Designing an antibody against an EthD domain-containing protein

The target is an EthD domain-containing protein from Alphaproteobacteria: MFKAIILLKRRDDLPEAQFRDWWLSGHAPLVRQLPGLRKAVFNLLHEAPYDGVSELWFDSQADFEAAYATEAGKAVAADTLAHVSARIRMLAEEHVIVGA

The starting antibody Fv, with each chain numbered sequentially: VH: EVKLHQSGAELVNPGASVKISCKAPGYDIRLAQIEWVKQRPGHGLEWIGEIAPFNGQTNYNEKFKDKATFTADTSSNTAYMQLSSLTSDDSAVYYCAKTFLDYWGQGTTVTVSS VL: DIELTQSPSSMYASLGERVTITCKASQDIFALLNWFQQKPGKSPKTLIYHTDKLLDGVPSRFSGSGSGQDYSLIISSLEFEDMGIYYCLQLRDFPVTFGGGTKLELK

A model of the two together, with the target as the first chain:
Amino acid sequence: MFKAIILLKRRDDLPEAQFRDWWLSGHAPLVRQLPGLRKAVFNLLHEAPYDGVSELWFDSQADFEAAYATEAGKAVAADTLAHVSARIRMLAEEHVIVGA
Amino acid sequence: EVKLHQSGAELVNPGASVKISCKAPGYDIRLAQIEWVKQRPGHGLEWIGEIAPFNGQTNYNEKFKDKATFTADTSSNTAYMQLSSLTSDDSAVYYCAKTFLDYWGQGTTVTVSS
Amino acid sequence: DIELTQSPSSMYASLGERVTITCKASQDIFALLNWFQQKPGKSPKTLIYHTDKLLDGVPSRFSGSGSGQDYSLIISSLEFEDMGIYYCLQLRDFPVTFGGGTKLELK
Repeated sequence: MFKAIILLKRRDDLPEAQFRDWWLSGHAPLVRQLPGLRKAVFNLLHEAPYDGVSELWFDSQADFEAAYATEAGKAVAADTLAHVSARIRMLAEEHVIVGA
Repeated sequence: EVKLHQSGAELVNPGASVKISCKAPGYDIRLAQIEWVKQRPGHGLEWIGEIAPFNGQTNYNEKFKDKATFTADTSSNTAYMQLSSLTSDDSAVYYCAKTFLDYWGQGTTVTVSS
Repeated sequence: DIELTQSPSSMYASLGERVTITCKASQDIFALLNWFQQKPGKSPKTLIYHTDKLLDGVPSRFSGSGSGQDYSLIISSLEFEDMGIYYCLQLRDFPVTFGGGTKLELK
């Protein structure tokens, strides 16, 4: 199981409410179209310098990279860069400490 | 309104190194990615690369990966670009920018003598 | 690398004239195209990001349009202060690349 963590800071000229509406209503539908995506969670951050953290699960790093190479993935990336001053992608090894 | 402030003009010898600073007074550079651009008359603009000061992650244009080194000092709110092994081809105006090239510094002129 | 071809390379226009500058990409850039102006001896000033979004403080006579590979910057009614060189840039793929510029001069 491969996990990408994407840290987002909204543009200075974009109000928080508009970022939230874009991210959850405008952007999330594009993310749903990523091939090979197993799970996605969008975390709105409170009392933090950054605005959001997305978590994306794929079977492998290669599948993550292939998804973003498709037309759907390129559209997701382009839509993100239009709304942020920083987009930091971090690759993660997930270790579950407590299960459901 | 906060603008990016770059260090002053440099006159340097071939083979030397130079370090250009980029400050963002009143803005936390950890909240943006910082881009670096080279401009020479007759050669247009060239993207050198970028740094995310939050975690130090860099992305270099392959053309410049052996020429430029990016660092950031978040305690002084300053990004840096070091250019090494300078030649006359490195004489140019260098810009820093943030928010994916939306906001630009005033530029730093580097002149490599001889 | 994605090439951007601007047209025209230079032009003269009269005050009040509608001016159109084009930028053609070598492949689809998904509307991740910005326009900036540079006056002699000055740093770049971004006008438009993401094809059609104006930065704060940019006059409403500036607009952008396009999709896929074909993009345009439009000045609806040319003003004295609009003289300079206009550039496009793309952010879809790294390295970021720039158009060759369009020099706009007043008649």

All structures and outcomes here are computed predictions, and none has been tested by experiment.

Would light-chain Arg92Met disrupt binding to the target? No, it enhances predicted binding, and this mutant becomes the running best. Arg92, in CDR-L3, lies against target Lys74, putting positive charges close together. Methionine keeps the contact with a long, neutral side chain, so the gain probably comes from relieving the repulsion.

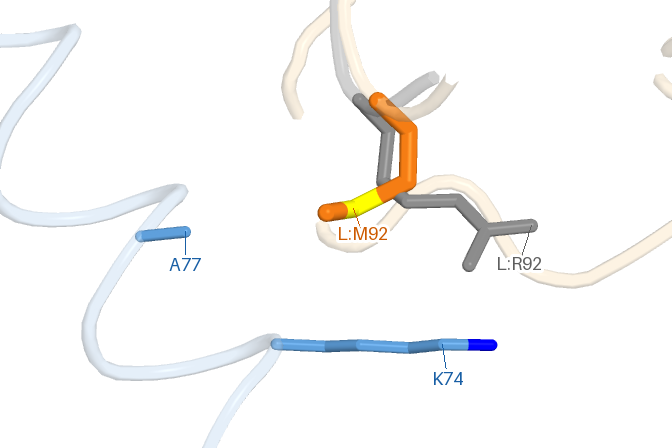
Light-chain Arg92Met beside target Lys74 and Ala77, with the old side chain gray, the new one orange and target residues blue. Each close-up shows one of several predicted models, with close polar atoms joined by dashes; a bond that most other predictions lack is treated as absent in the text.

Is the heavy-chain Phe100Asn mutant a better binder than the running best? No, it is predicted to bind worse and is dropped. Phe100, in CDR-H3, rests on target Leu81, Val84 and Ser85. Asparagine trades that packing for a hydrogen bond to the Leu81 backbone, which apparently cannot make up for losing the ring.

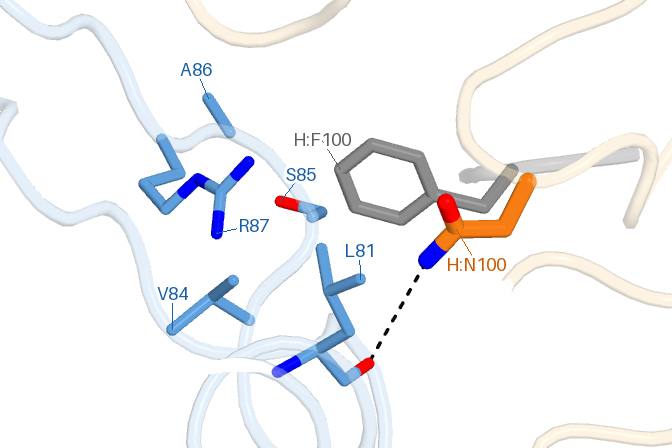
Heavy-chain Phe100Asn near target Leu81, Val84 and Ser85.

Where does heavy-chain Phe100Leu with light-chain Met92Val land relative to the running best? Below it in predicted binding, so neither is kept. Leucine still touches target Leu81 but gives up Val84 and Ser85, while the shorter valine only grazes target Lys74 and Ala78. Both remain hydrophobic but cover less surface, and either could account for the loss.

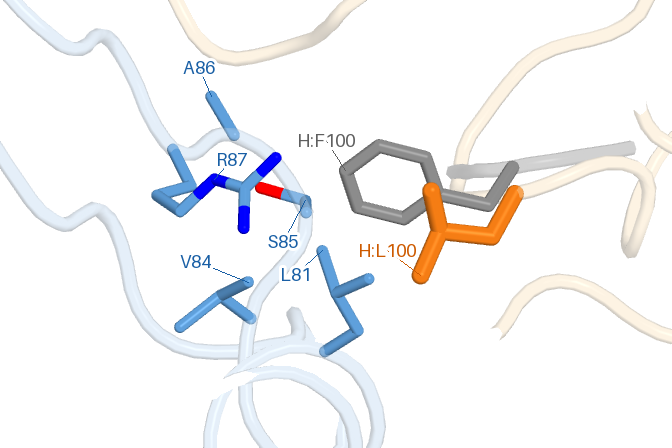
Heavy-chain Phe100Leu near target Leu81, Val84 and Ser85.

What does heavy-chain Phe100Ser do to binding? It severely impairs predicted binding, and phenylalanine stays. The small, polar serine makes no lasting contact with the target. Leaving target Leu81, Val84 and Ser85 without a partner at this position is the likely cost.

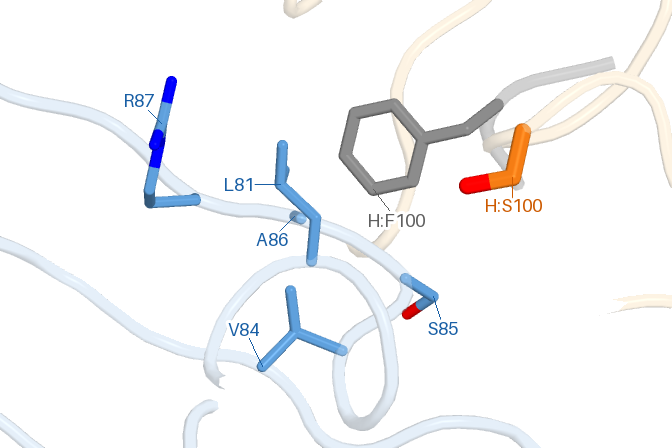
Heavy-chain Phe100Ser near target Leu81, Val84 and Ser85.

Is heavy-chain Asp102Glu with light-chain Phe30Tyr likely to be harmful? No, the pair is predicted to help, and both join the running best. Glutamate preserves the salt bridge to target Arg11, and tyrosine stays against target Lys74 while losing phenylalanine's contact with Glu71. Elsewhere, heavy-chain Phe100 picks up target Ala86, but heavy-chain Lys98 loses its salt bridge to target Asp12. These mixed changes do not clearly explain the gain.

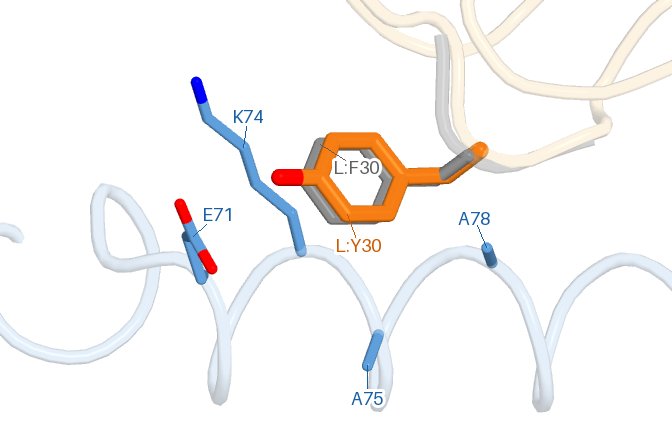
Light-chain Phe30Tyr beside target Glu71, Lys74, Ala75 and Ala78.

Would heavy-chain Gln33Phe and Phe54Tyr together disrupt binding? Yes, modelled binding is badly disrupted, and both are discarded. Gln33 touches target Ala86 and hydrogen bonds to the Arg87 backbone. Phenylalanine's side chain cannot make that bond and leans on target Ile88 instead. Tyr54 keeps the old ring's contacts with target Leu7, Tyr50 and Ile88. Suspicion therefore falls on position 33, though it is not tested alone.

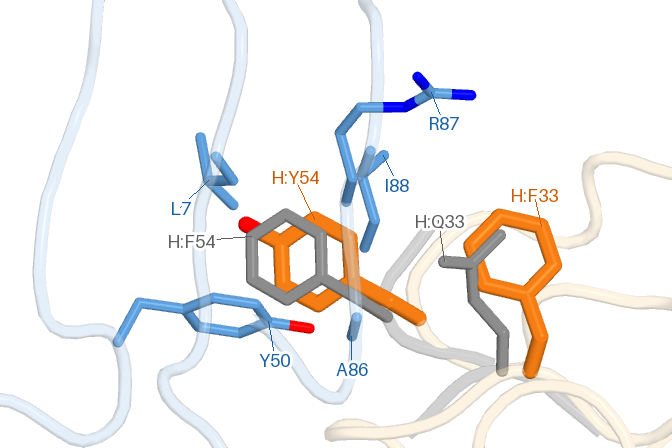
Heavy-chain Gln33Phe and Phe54Tyr with target Leu7, Tyr50, Ala86, Arg87 and Ile88.

Does heavy-chain Ala32Ile make a better binder than the running best? No, it is expected to bind worse, so alanine remains. Either residue merely brushes target Tyr50 and Ala86, and the mutant even adds a hydrogen bond from heavy-chain Tyr27 to target Asp12. The contacts leave the loss unexplained; perhaps the branched side chain crowds its own loop.

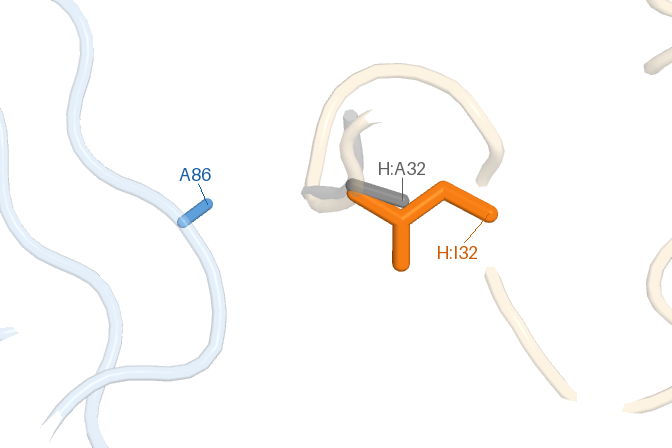
Heavy-chain Ala32Ile near target Ala86.

Where does heavy-chain Tyr27Leu with light-chain Tyr30Ile land? Far below the running best in predicted binding, and both tyrosines stay. Tyr27 only skims target Lys9, Asp12 and Ser85, and leucine has no consistent contact at all. Isoleucine keeps the contact with target Lys74 and adds Ala78, while light-chain Asp28 ends up near the similarly negative target Glu71. Losing either ring may matter, but the contact changes are modest for so large a drop.

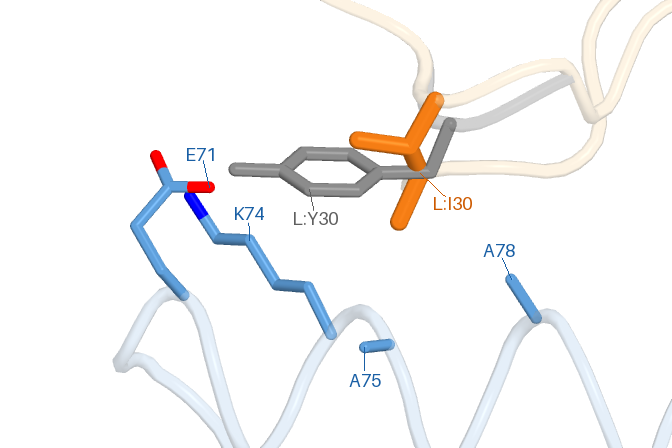
Light-chain Tyr30Ile beside target Glu71, Lys74, Ala75 and Ala78.

How does light-chain His50Pro affect binding? It impairs predicted binding and is set aside. Both residues sit against target Ala82, while neighbouring light-chain Tyr49 rearranges its hydrogen bonds. Proline restricts the backbone, so a change in the shape of CDR-L2 is a plausible cause.

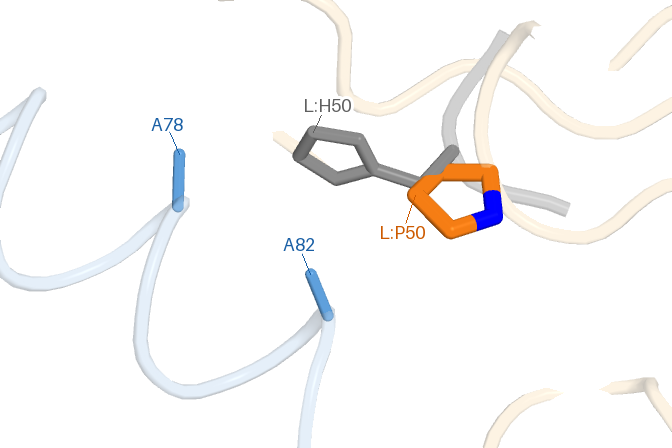
Light-chain His50Pro near target Ala78 and Ala82.

Are light-chain Leu91Phe and Phe94Gln together likely to harm binding? No, they are predicted to be beneficial, and the mutant becomes the running best. Leu91 hardly reaches target Leu81, whereas the larger phenylalanine settles against it. Position 94 has no stable target contact before or after. Light-chain Tyr30 also gains a hydrogen bond to target Glu71 and contact with Ala78. Better burial of Leu81 is an appealing explanation, but neither substitution can be credited separately.

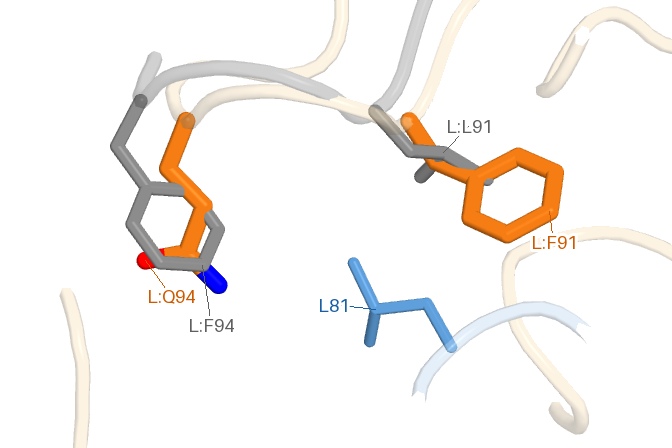
Light-chain Leu91Phe and Phe94Gln with target Leu81.

Would heavy-chain Arg30Thr with Phe100His disrupt binding? No, predicted binding looks undisturbed, and the running best stands. Position 30 hydrogen bonds to target Tyr50 through its backbone, which threonine can do too. Histidine replaces phenylalanine's packing with hydrogen bonds to the backbone of target Leu81 and Val84, and the salt bridge from heavy-chain Lys98 to target Asp12 returns. Set beside asparagine, leucine and serine, this suggests that a flat ring suits position 100, although Thr30 could be masking a cost.

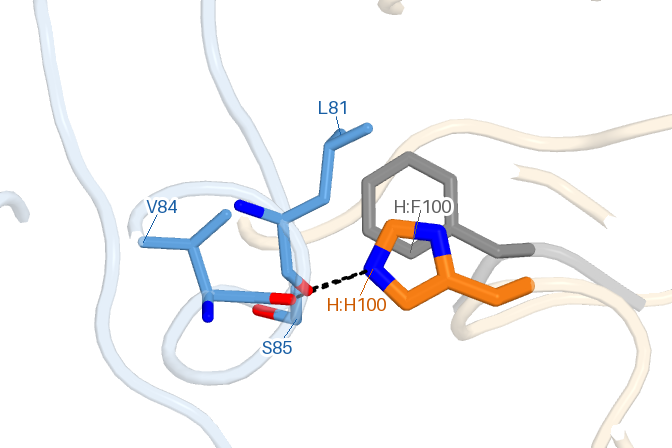
Heavy-chain Phe100His near target Leu81, Val84 and Ser85.

Is the mutant with heavy-chain Ala52Leu and light-chain Tyr49Trp a better binder? No, it is predicted to be about equal and is not carried forward. Leucine touches target Ile88 just as alanine does. Tryptophan, at a framework position, stays against target Arg11 but lacks tyrosine's hydrogen bond to Asp13. The extra bulk finds no new partners.

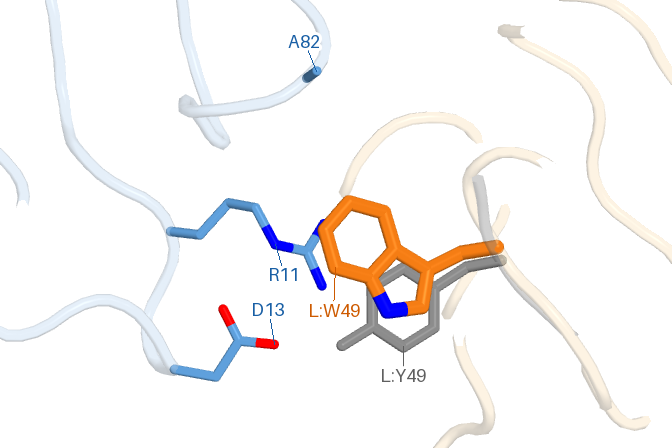
Light-chain Tyr49Trp near target Arg11, Asp13 and Ala82.

Where does heavy-chain Asn55Trp land relative to the running best? On par in predicted binding, so asparagine stays. Asn55 lightly touches target Ile88 and Met90, while tryptophan spreads over Leu7, Tyr50 and Ile88. However, heavy-chain Phe54 loses those very contacts. One ring seems simply to displace another from the same patch.

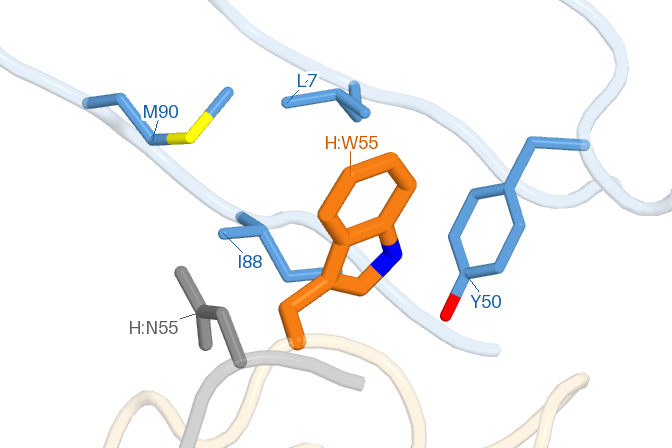
Heavy-chain Asn55Trp with target Leu7, Tyr50, Ile88 and Met90.

What do heavy-chain Thr99Pro and light-chain Phe91Glu do to binding? Together they sharply weaken it in the prediction and are rejected. Proline retains threonine's contact with target Ser85, but glutamate nearly loses phenylalanine's hold on target Leu81. Placing a charge beside that hydrophobic residue is probably costly, and proline may also strain CDR-H3.

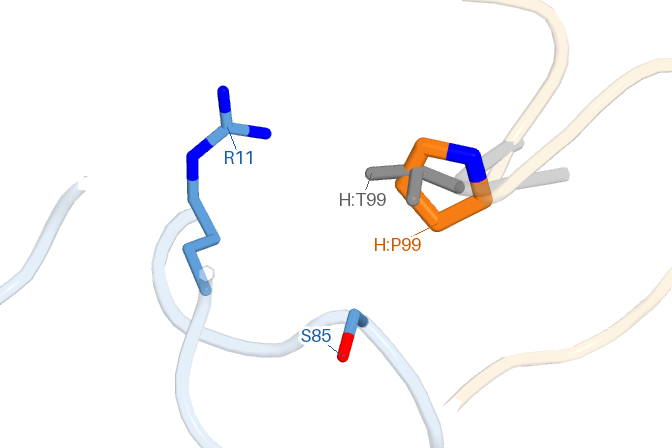
Heavy-chain Thr99Pro near target Arg11 and Ser85.

Is heavy-chain Asn55Tyr with light-chain Leu32Phe likely to be harmful? Yes, it is predicted to be very harmful, and neither is adopted. Tyrosine firms up the faint contact with target Met90, but heavy-chain Phe54 comes away from target Tyr50 and Ile88. Leu32 fits against target Ala78, Leu81 and Ala82, whereas phenylalanine keeps only Leu81. Either new ring may be too bulky for the packing around it.

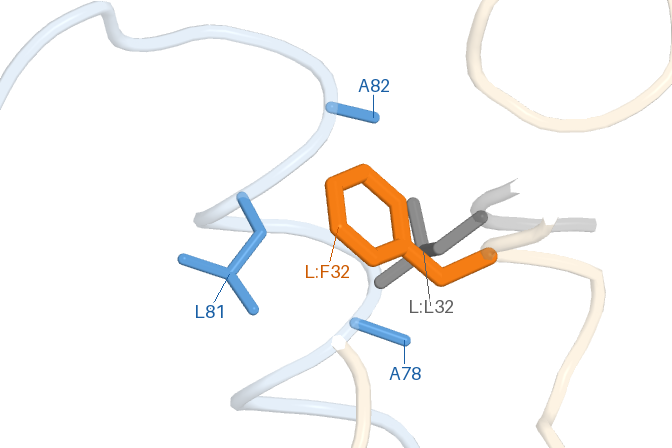
Light-chain Leu32Phe beside target Ala78, Leu81 and Ala82.

Would light-chain Tyr30Trp with Leu32Val disrupt binding? No, computed binding is about the same, and the running best is unchanged. Tryptophan lies across target Glu71, Lys74 and Ala75, without tyrosine's hydrogen bond or Ala78 contact. Valine keeps target Ala78 but falls short of Leu81 and Ala82. Both substitutions may be tolerated, or their effects may cancel.

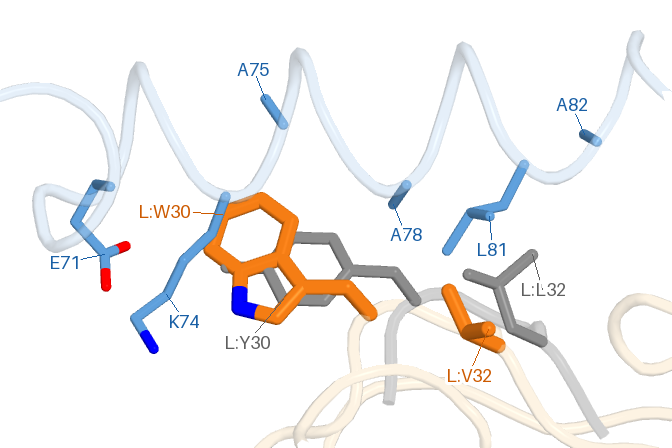
Light-chain Tyr30Trp and Leu32Val with target Glu71, Lys74, Ala75, Ala78, Leu81 and Ala82.

The best design overall carries heavy-chain Asp102Glu and light-chain Phe30Tyr, Leu91Phe, Arg92Met and Phe94Gln. It is predicted to bind far better than the starting antibody, with a confidently modelled interface.

Its sequence: VH: EVKLHQSGAELVNPGASVKISCKAPGYDIRLAQIEWVKQRPGHGLEWIGEIAPFNGQTNYNEKFKDKATFTADTSSNTAYMQLSSLTSDDSAVYYCAKTFLEYWGQGTTVTVSS VL: DIELTQSPSSMYASLGERVTITCKASQDIYALLNWFQQKPGKSPKTLIYHTDKLLDGVPSRFSGSGSGQDYSLIISSLEFEDMGIYYCLQFMDQPVTFGGGTKLELK

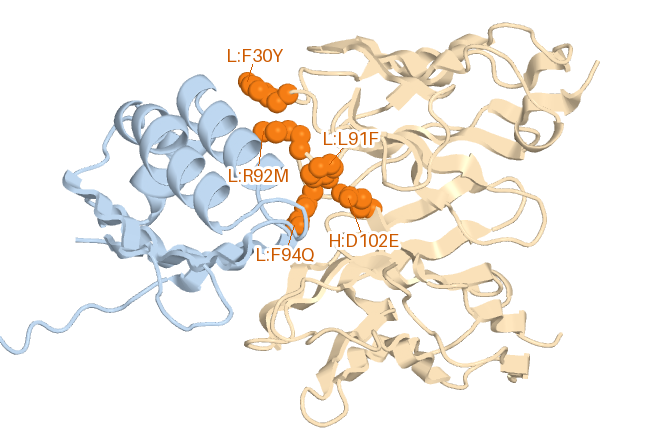
The final complex, with the target pale blue, the binder pale orange and the substituted side chains as orange spheres.

The predictions favor a binder that surrounds target Leu81 with well-fitted side chains: a ring at heavy-chain 100, phenylalanine at light-chain 91 and a modest aliphatic residue at light-chain 32. Near target Lys74, they favor a long, neutral residue at light-chain 92 and an aromatic one at light-chain 30.

Elsewhere, the favored design keeps heavy-chain Gln33 and Gln57 to hydrogen bond with the target's strand backbone at Arg87 and Arg89. Heavy-chain Phe54 covers target Leu7, Tyr50 and Ile88, where one ring appears to be enough, and heavy-chain Leu31 lies against target Lys9, Pro49 and Tyr50. An acidic residue at heavy-chain 102 pairs with target Arg11.

Single substitutions argue against a positive charge at light-chain 92, small polar residues at heavy-chain 100, isoleucine at heavy-chain 32 and proline at light-chain 50. Less certainly, because the evidence comes from paired substitutions, the predictions also disfavor a charge beside target Leu81, a bulky ring at light-chain 32 and giving up the hydrogen bond from heavy-chain Gln33.